Recognition of a DUF4326 protein by a nanobody

A surface of loops bearing several arginines poses a particular chemical problem. Its polar groups are well solvated, and a binder that covers them must replace the water it displaces while also fitting the nonpolar side chains among them. The target here, a DUF4326 domain-containing protein from Rhodobacterales, presents such a surface.

Target sequence: MTPRRIHWTRFEGKLPAGAKSIARPSRWGNPFRIGDPHPDHGHPMTRDDVVDLFADWIGRPEQQALRSLARPALAGHDLACSCPDGARCHGDGWLALLAAPDDGA

Starting nanobody: QVQLQQSGGGLVQAGGSLRLSCAASGRTDSIYDMGWFRQAPGKEREFVGGIDWYEDDTTYADSVRGRFTISRDDAKATVYLQMNSLKPEDTAVYYCATPWIPEGGDPDDFYFIWGQGTQVTVSS

All structures are models, and the effect of each substitution on binding is computed rather than measured. Residues are numbered sequentially along each chain, without an antibody numbering scheme.

At the start, the binder's Phe37, Phe47, Pro99 and Phe112 gather around target Phe11. CDR1 and CDR3 meet target Arg10 and Pro25, while CDR2 lies against target Arg24, Arg33, Arg47 and Ser82. Each variant is made from, and compared with, the best design so far, called the working design.

The first variant is D33E. In CDR1, Asp33 forms a salt bridge with target Arg10 and rests against Phe11 beside it. Predicted binding is enhanced, and the variant becomes the working design. Glu33 keeps both interactions, lies along Arg10 and adds a hydrogen bond to its backbone. The extra methylene probably lets the same charge reach a better position.

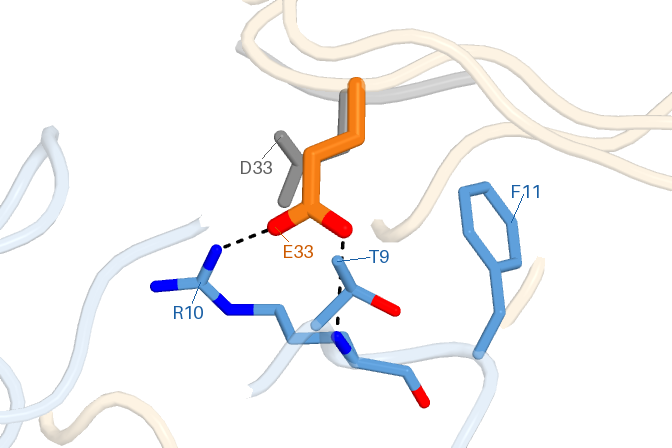
D33E beside target Thr9, Arg10 and Phe11, with the old side chain in gray, the new one in orange and target residues in blue. These views use one predicted model apiece and draw its polar contacts as dashes; the description keeps to bonds found in a majority of the models.

Y32Q+Y54G+F110I replaces an aromatic ring in each CDR. Tyr32 contacts target Arg24 and Pro25, Tyr54 contacts target Arg24 and Arg33, and Phe110 contacts target Arg10. The combination weakens predicted affinity and is set aside. The variant cannot be placed reliably on the target. Losing flat surfaces that lie well against arginine may be the cost, but no single substitution can be blamed.

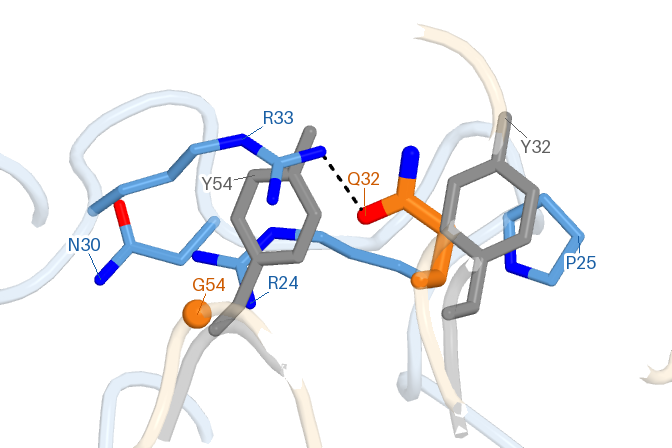
Y32Q and Y54G near target Arg24, Pro25 and Arg33.

E33K+G35K alters two CDR1 residues: Glu33, the partner of target Arg10, and Gly35, which only grazes target Phe11. Once both lysines are introduced, the nanobody is expected to bind far more weakly, and they are dropped. The new contacts are uncertain. Repulsion from Arg10 and crowding of Phe11 are both plausible.

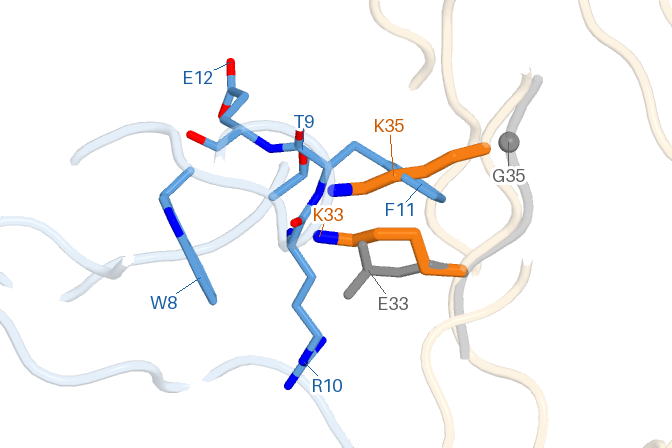
E33K and G35K, laid onto the earlier design's pose, near target Arg10, Phe11 and Glu12.

P107W+F110D falls in CDR3, where the backbone of Pro107 hydrogen-bonds to target Arg10 and Phe110 leans on the same residue. This variant is predicted to be looser than the working design, which stands. No dependable structure emerges, though exchanging a rigid proline and an aromatic ring together could unsettle the loop.

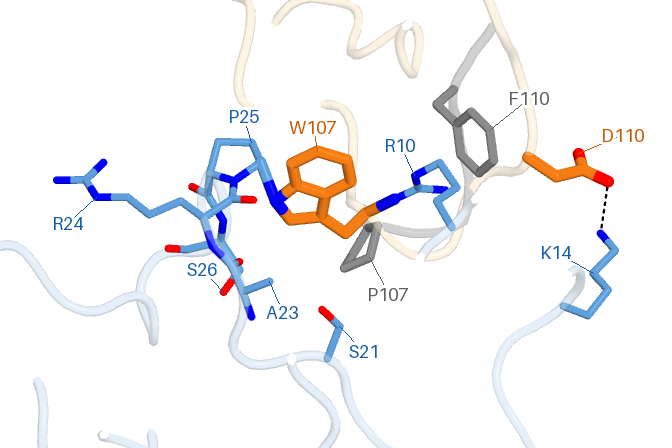
P107W and F110D near target Arg10, Ser21, Pro25 and Ser26.

P99L changes the CDR3 proline that touches both Arg10 and Phe11 of the target. Computed binding is diminished, so proline stays. The leucine's position is unresolved; a branched side chain may fit this space less well than a compact ring, and it restrains the backbone less.

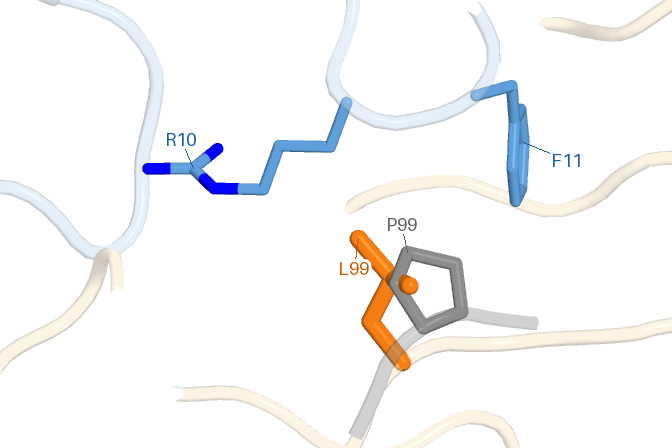
P99L beside target Arg10 and Phe11.

D57G+P99K+D108N changes that proline along with two aspartates. Asp57, in CDR2, forms a salt bridge with target Arg47 and hydrogen bonds with target Ser82 and the Cys83 backbone. Asp108, in CDR3, merely brushes target Trp8 and Leu15. The set greatly weakens predicted affinity and is not kept. The models settle on no clear complex, but removing two acids and adding a base would plausibly disfavor an arginine-rich site.

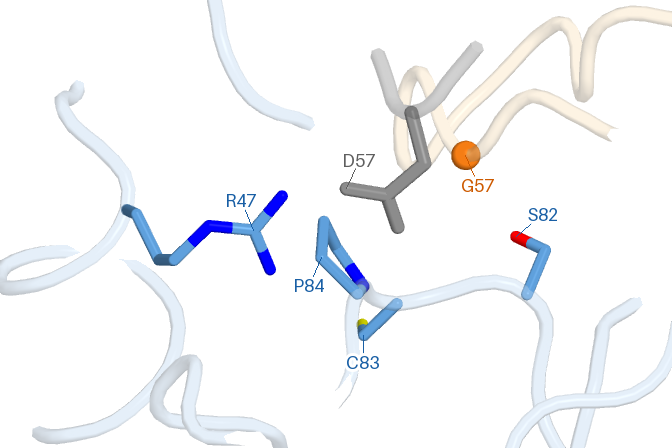
D57G beside target Arg47, Ser82, Cys83 and Pro84.

G35Y changes only the CDR1 glycine at the edge of target Phe11. With tyrosine there, the nanobody becomes a much weaker binder in the prediction, and glycine is retained. No trustworthy arrangement is found. Since tyrosine is uncharged, bulk is the likely difficulty: the ring may occupy room that Phe11 needs.

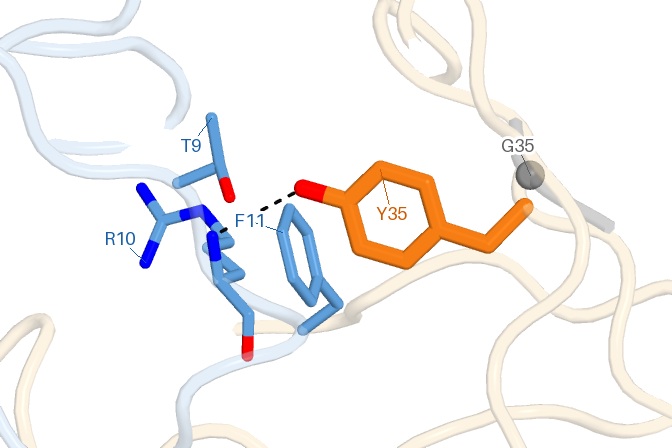
G35Y beside target Thr9, Arg10 and Phe11.

Y54W enlarges the CDR2 ring that lies against target Arg24 and Arg33. Its computed binding is about the same as that of the working design, which keeps tyrosine. Trp54 holds both contacts and hydrogen-bonds to the target backbone at Asn30 and Phe32, while binder Asp57 loses touch with target Pro84. The gains and the loss may cancel, or the new bonds may do little more than replace those to water.

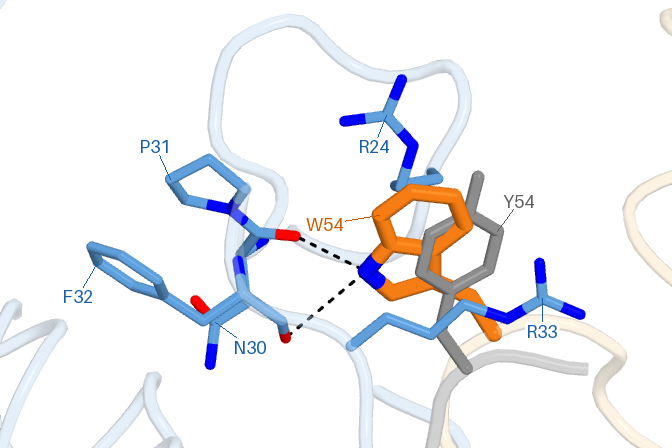
Y54W among target Arg24, Asn30, Phe32 and Arg33.

E55Y alters the next CDR2 residue. Glu55 touches target Cys83 and hydrogen-bonds to target Arg47 through its own backbone, without a salt bridge. Predicted binding is greatly enhanced, and the substitution is carried forward. Tyr55 fits against target Asn30, Val50 and Cys83 and hydrogen-bonds to Asn30 and His90, including the histidine's backbone. Elsewhere, binder Pro107 gains contact with target Ser26. An underused charge seems to have given way to a side chain that offers both nonpolar surface and a polar tip.

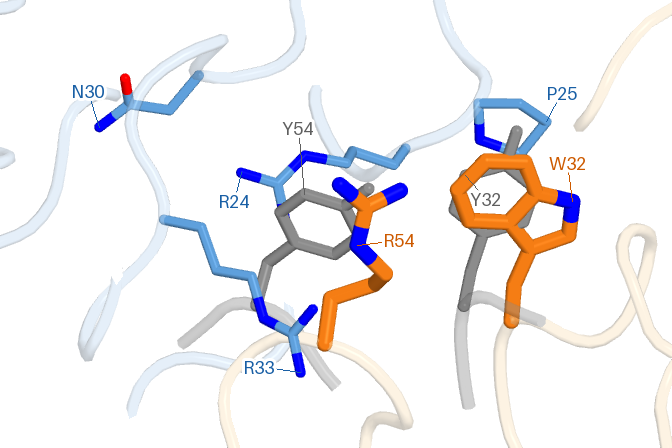
Y54R and Y32W near target Arg24, Pro25 and Arg33.

The order of substitutions matters for one variant, Y32W+Y54R+P99A, which is made just before E55Y and so still carries Glu55. It replaces the two binder tyrosines that cover target Arg24, Pro25 and Arg33, and the proline beside target Arg10 and Phe11. Against the D33E working design, its predicted affinity is far weaker, and none of it is kept. Its contacts cannot be read with confidence. An arginine among arginines and the loss of the proline are both possible causes.

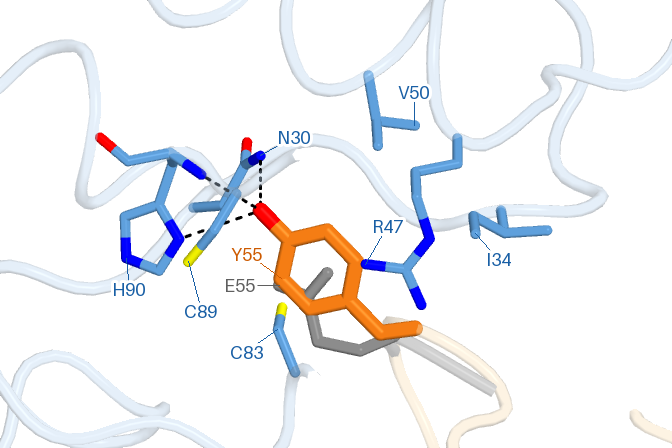
E55Y among target Asn30, Val50, Cys83 and His90.

G35R, made on the working design that now holds Glu33 and Tyr55, returns to the glycine bordering target Phe11. Once arginine is introduced, the nanobody is expected to be a far weaker binder, and the change is discarded. Arg35 touches target Thr9 and Phe11, and some packing appears elsewhere, but binder Glu33 loses all its interactions with target Arg10. As with tyrosine, a large side chain here appears to intrude, and its own contacts do not repay the disturbance.

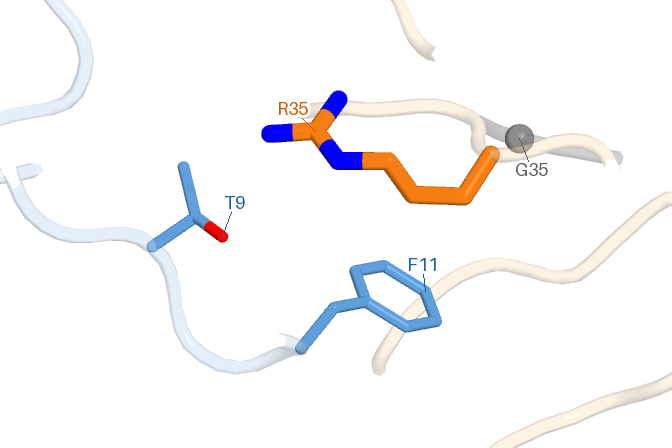
G35R beside target Thr9 and Phe11.

P99D puts an acid in place of the proline that meets target Arg10 and Phe11. The variant is predicted to be much looser than the working design and is left behind. Asp99 does form a salt bridge with Arg10, but the contact with Phe11 disappears. Taken with the leucine result, this suggests that the shape or rigidity of proline matters more here than complementary charge.

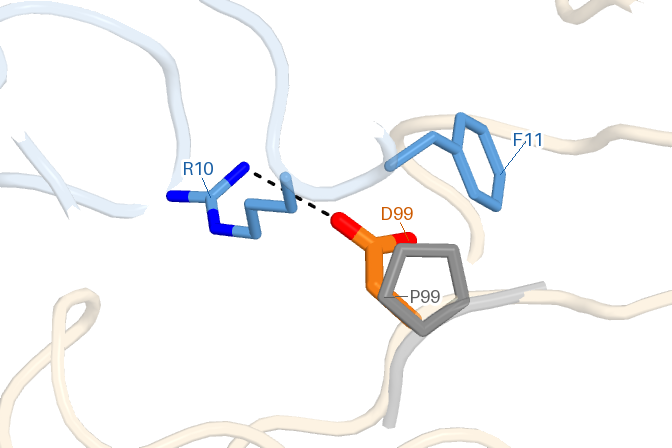
P99D beside target Arg10 and Phe11.

E33K+P107D changes two partners of target Arg10: Glu33, which forms the salt bridge, and Pro107, which bonds through its backbone and also touches target Pro25 and Ser26. Modelled binding is sharply diminished, and neither is kept. Asp107 gains a salt bridge with target Arg27 and hydrogen bonds to its backbone and to Ser26. However, Lys33 retains only the contact with target Phe11, binder Asp57 leaves target Ser82, and binder Tyr54 loses a hydrogen bond to target Arg24. Charge reversal at position 33 is a likely cause, though it is not tested alone.

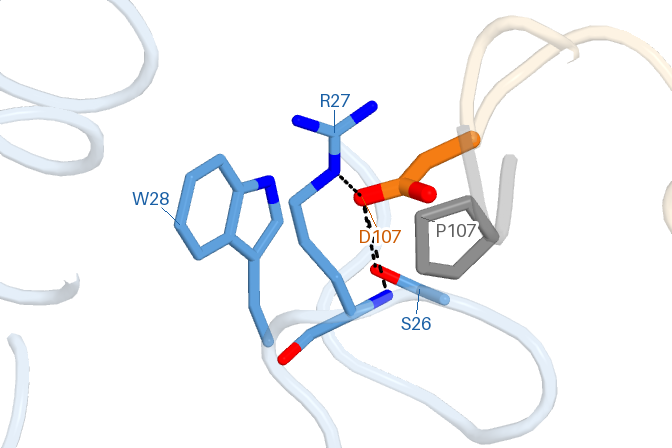
P107D near target Ser26, Arg27 and Trp28, with the old binder laid onto the new pose.

Y55F removes the hydroxyl from the CDR2 tyrosine that hydrogen-bonds to target Asn30 and His90. This weakens predicted affinity, so tyrosine remains. Phe55 still nestles among target Asn30, Ile34, Val50, Cys83 and His90, but makes no hydrogen bonds. Because the two side chains differ by a single oxygen, the comparison points to those bonds as part of the value of Tyr55.

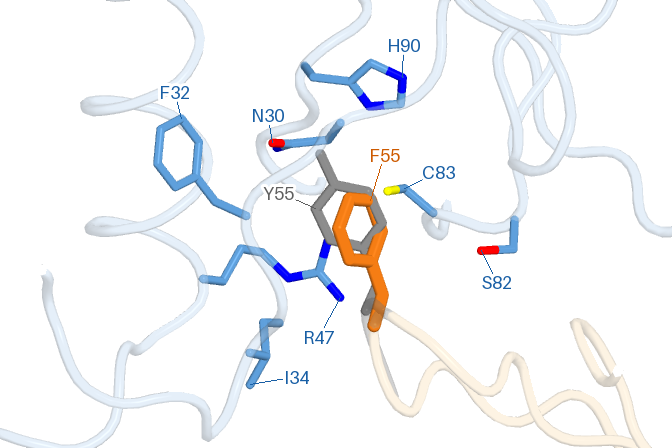
Y55F among target Asn30, Ile34, Cys83 and His90.

W53L+Y54D changes adjacent CDR2 residues. Trp53 has only glancing contact with target Arg33. Tyr54 lies against target Arg24 and Arg33, hydrogen-bonds to the former, and shares a backbone hydrogen bond with target Ile34. With the pair introduced, the nanobody is predicted to bind more tightly and becomes the working design. Asp54 forms salt bridges with both arginines and keeps the backbone bond. The Leu53 backbone bonds to target Arg33, and binder Tyr55 settles against target His90. Charge pairing is an attractive explanation, but the credit belongs to the two substitutions together.

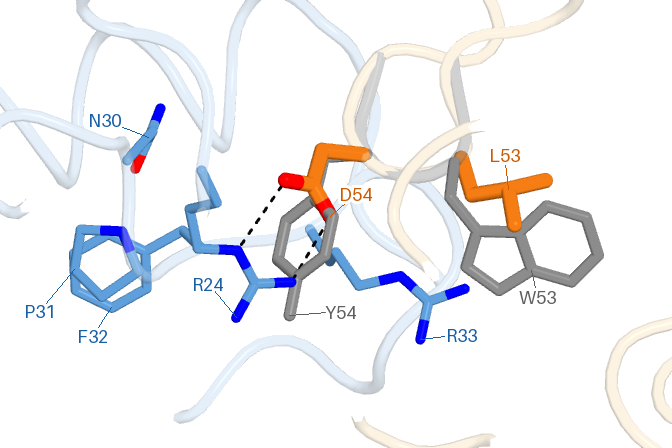
Y54D and W53L near target Arg24, Asn30 and Arg33.

I101T+F110Y+Y111E lies in CDR3. Ile101 touches target Pro25, Phe110 touches target Arg10, and Tyr111 has no persistent contact. The variant is computed to be tighter than the working design and replaces it. Thr101 and Tyr110 preserve the old packing and add hydrogen bonds to Arg10, the tyrosine to its backbone. Glu111 likewise finds no lasting partner. The loop appears to shift: binder Gly104 gains a backbone bond with target Pro25, binder Asp108 meets target Leu15, and binder Pro107 trades target Arg10 and Pro25 for Ser21. Binder Asp57 loses contact with target Pro84. The added hydroxyls may account for the gain, although the three contributions cannot be separated.

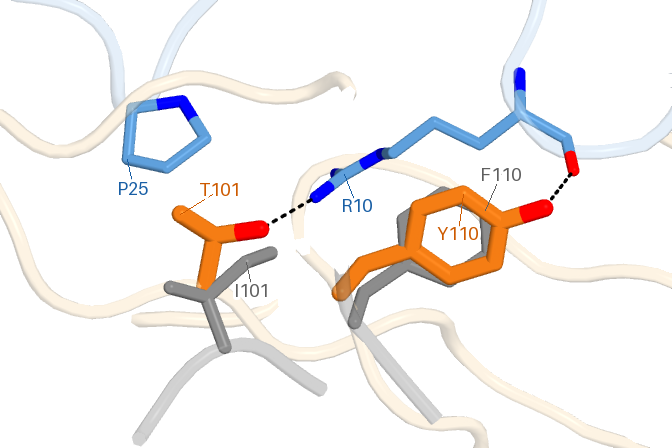
I101T and F110Y beside target Arg10 and Pro25.

The best design overall carries D33E+W53L+Y54D+E55Y+I101T+F110Y+Y111E. It is predicted to bind far better than the starting nanobody, and its interface is modelled with confidence. In this final model, Glu33 and Asp54 keep their salt bridges to target Arg10 and Arg24, respectively, although the Glu33 bond to the target backbone and the Asp54 bridge to target Arg33 are not evident.

Final sequence: QVQLQQSGGGLVQAGGSLRLSCAASGRTDSIYEMGWFRQAPGKEREFVGGIDLDYDDTTYADSVRGRFTISRDDAKATVYLQMNSLKPEDTAVYYCATPWTPEGGDPDDYEFIWGQGTQVTVSS

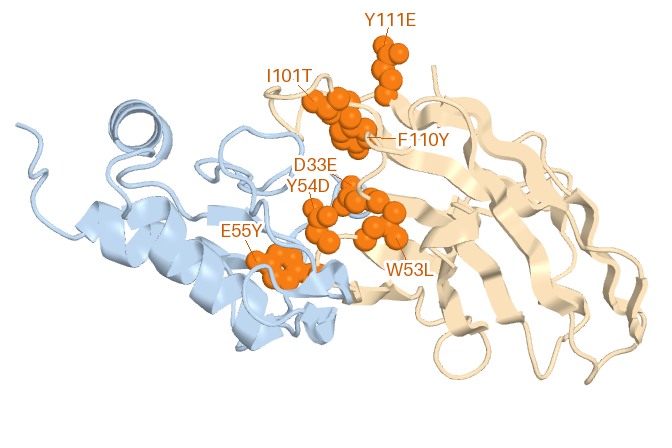
The final complex, with the target in pale blue, the binder in pale orange and the side chains that differ from the start as orange spheres.

The predictions favor a binder that holds two regions of this target. Around target Arg10 and Phe11, they favor glutamate at binder position 33, proline at 99 and glycine at 35, with the untested phenylalanines at 37, 47 and 112 surrounding the target's ring. Hydroxyl-bearing residues at 101 and 110 are favored as part of a set with Glu111. Along CDR2, they favor tyrosine at 55 for both its ring and its hydroxyl, and aspartate at 54 together with leucine at 53, while the binder's Asp52 and Asp57 maintain the polar contacts around target Ser82 and Arg47.

They disfavor bulk at position 35 and replacement of Pro99, and every variant that adds lysine or arginine is predicted to bind far more weakly. Negative charge is nevertheless no general remedy, as positions 55 and 99 show. Acids are favored where they can reach a target arginine without giving up the close fit around Phe11.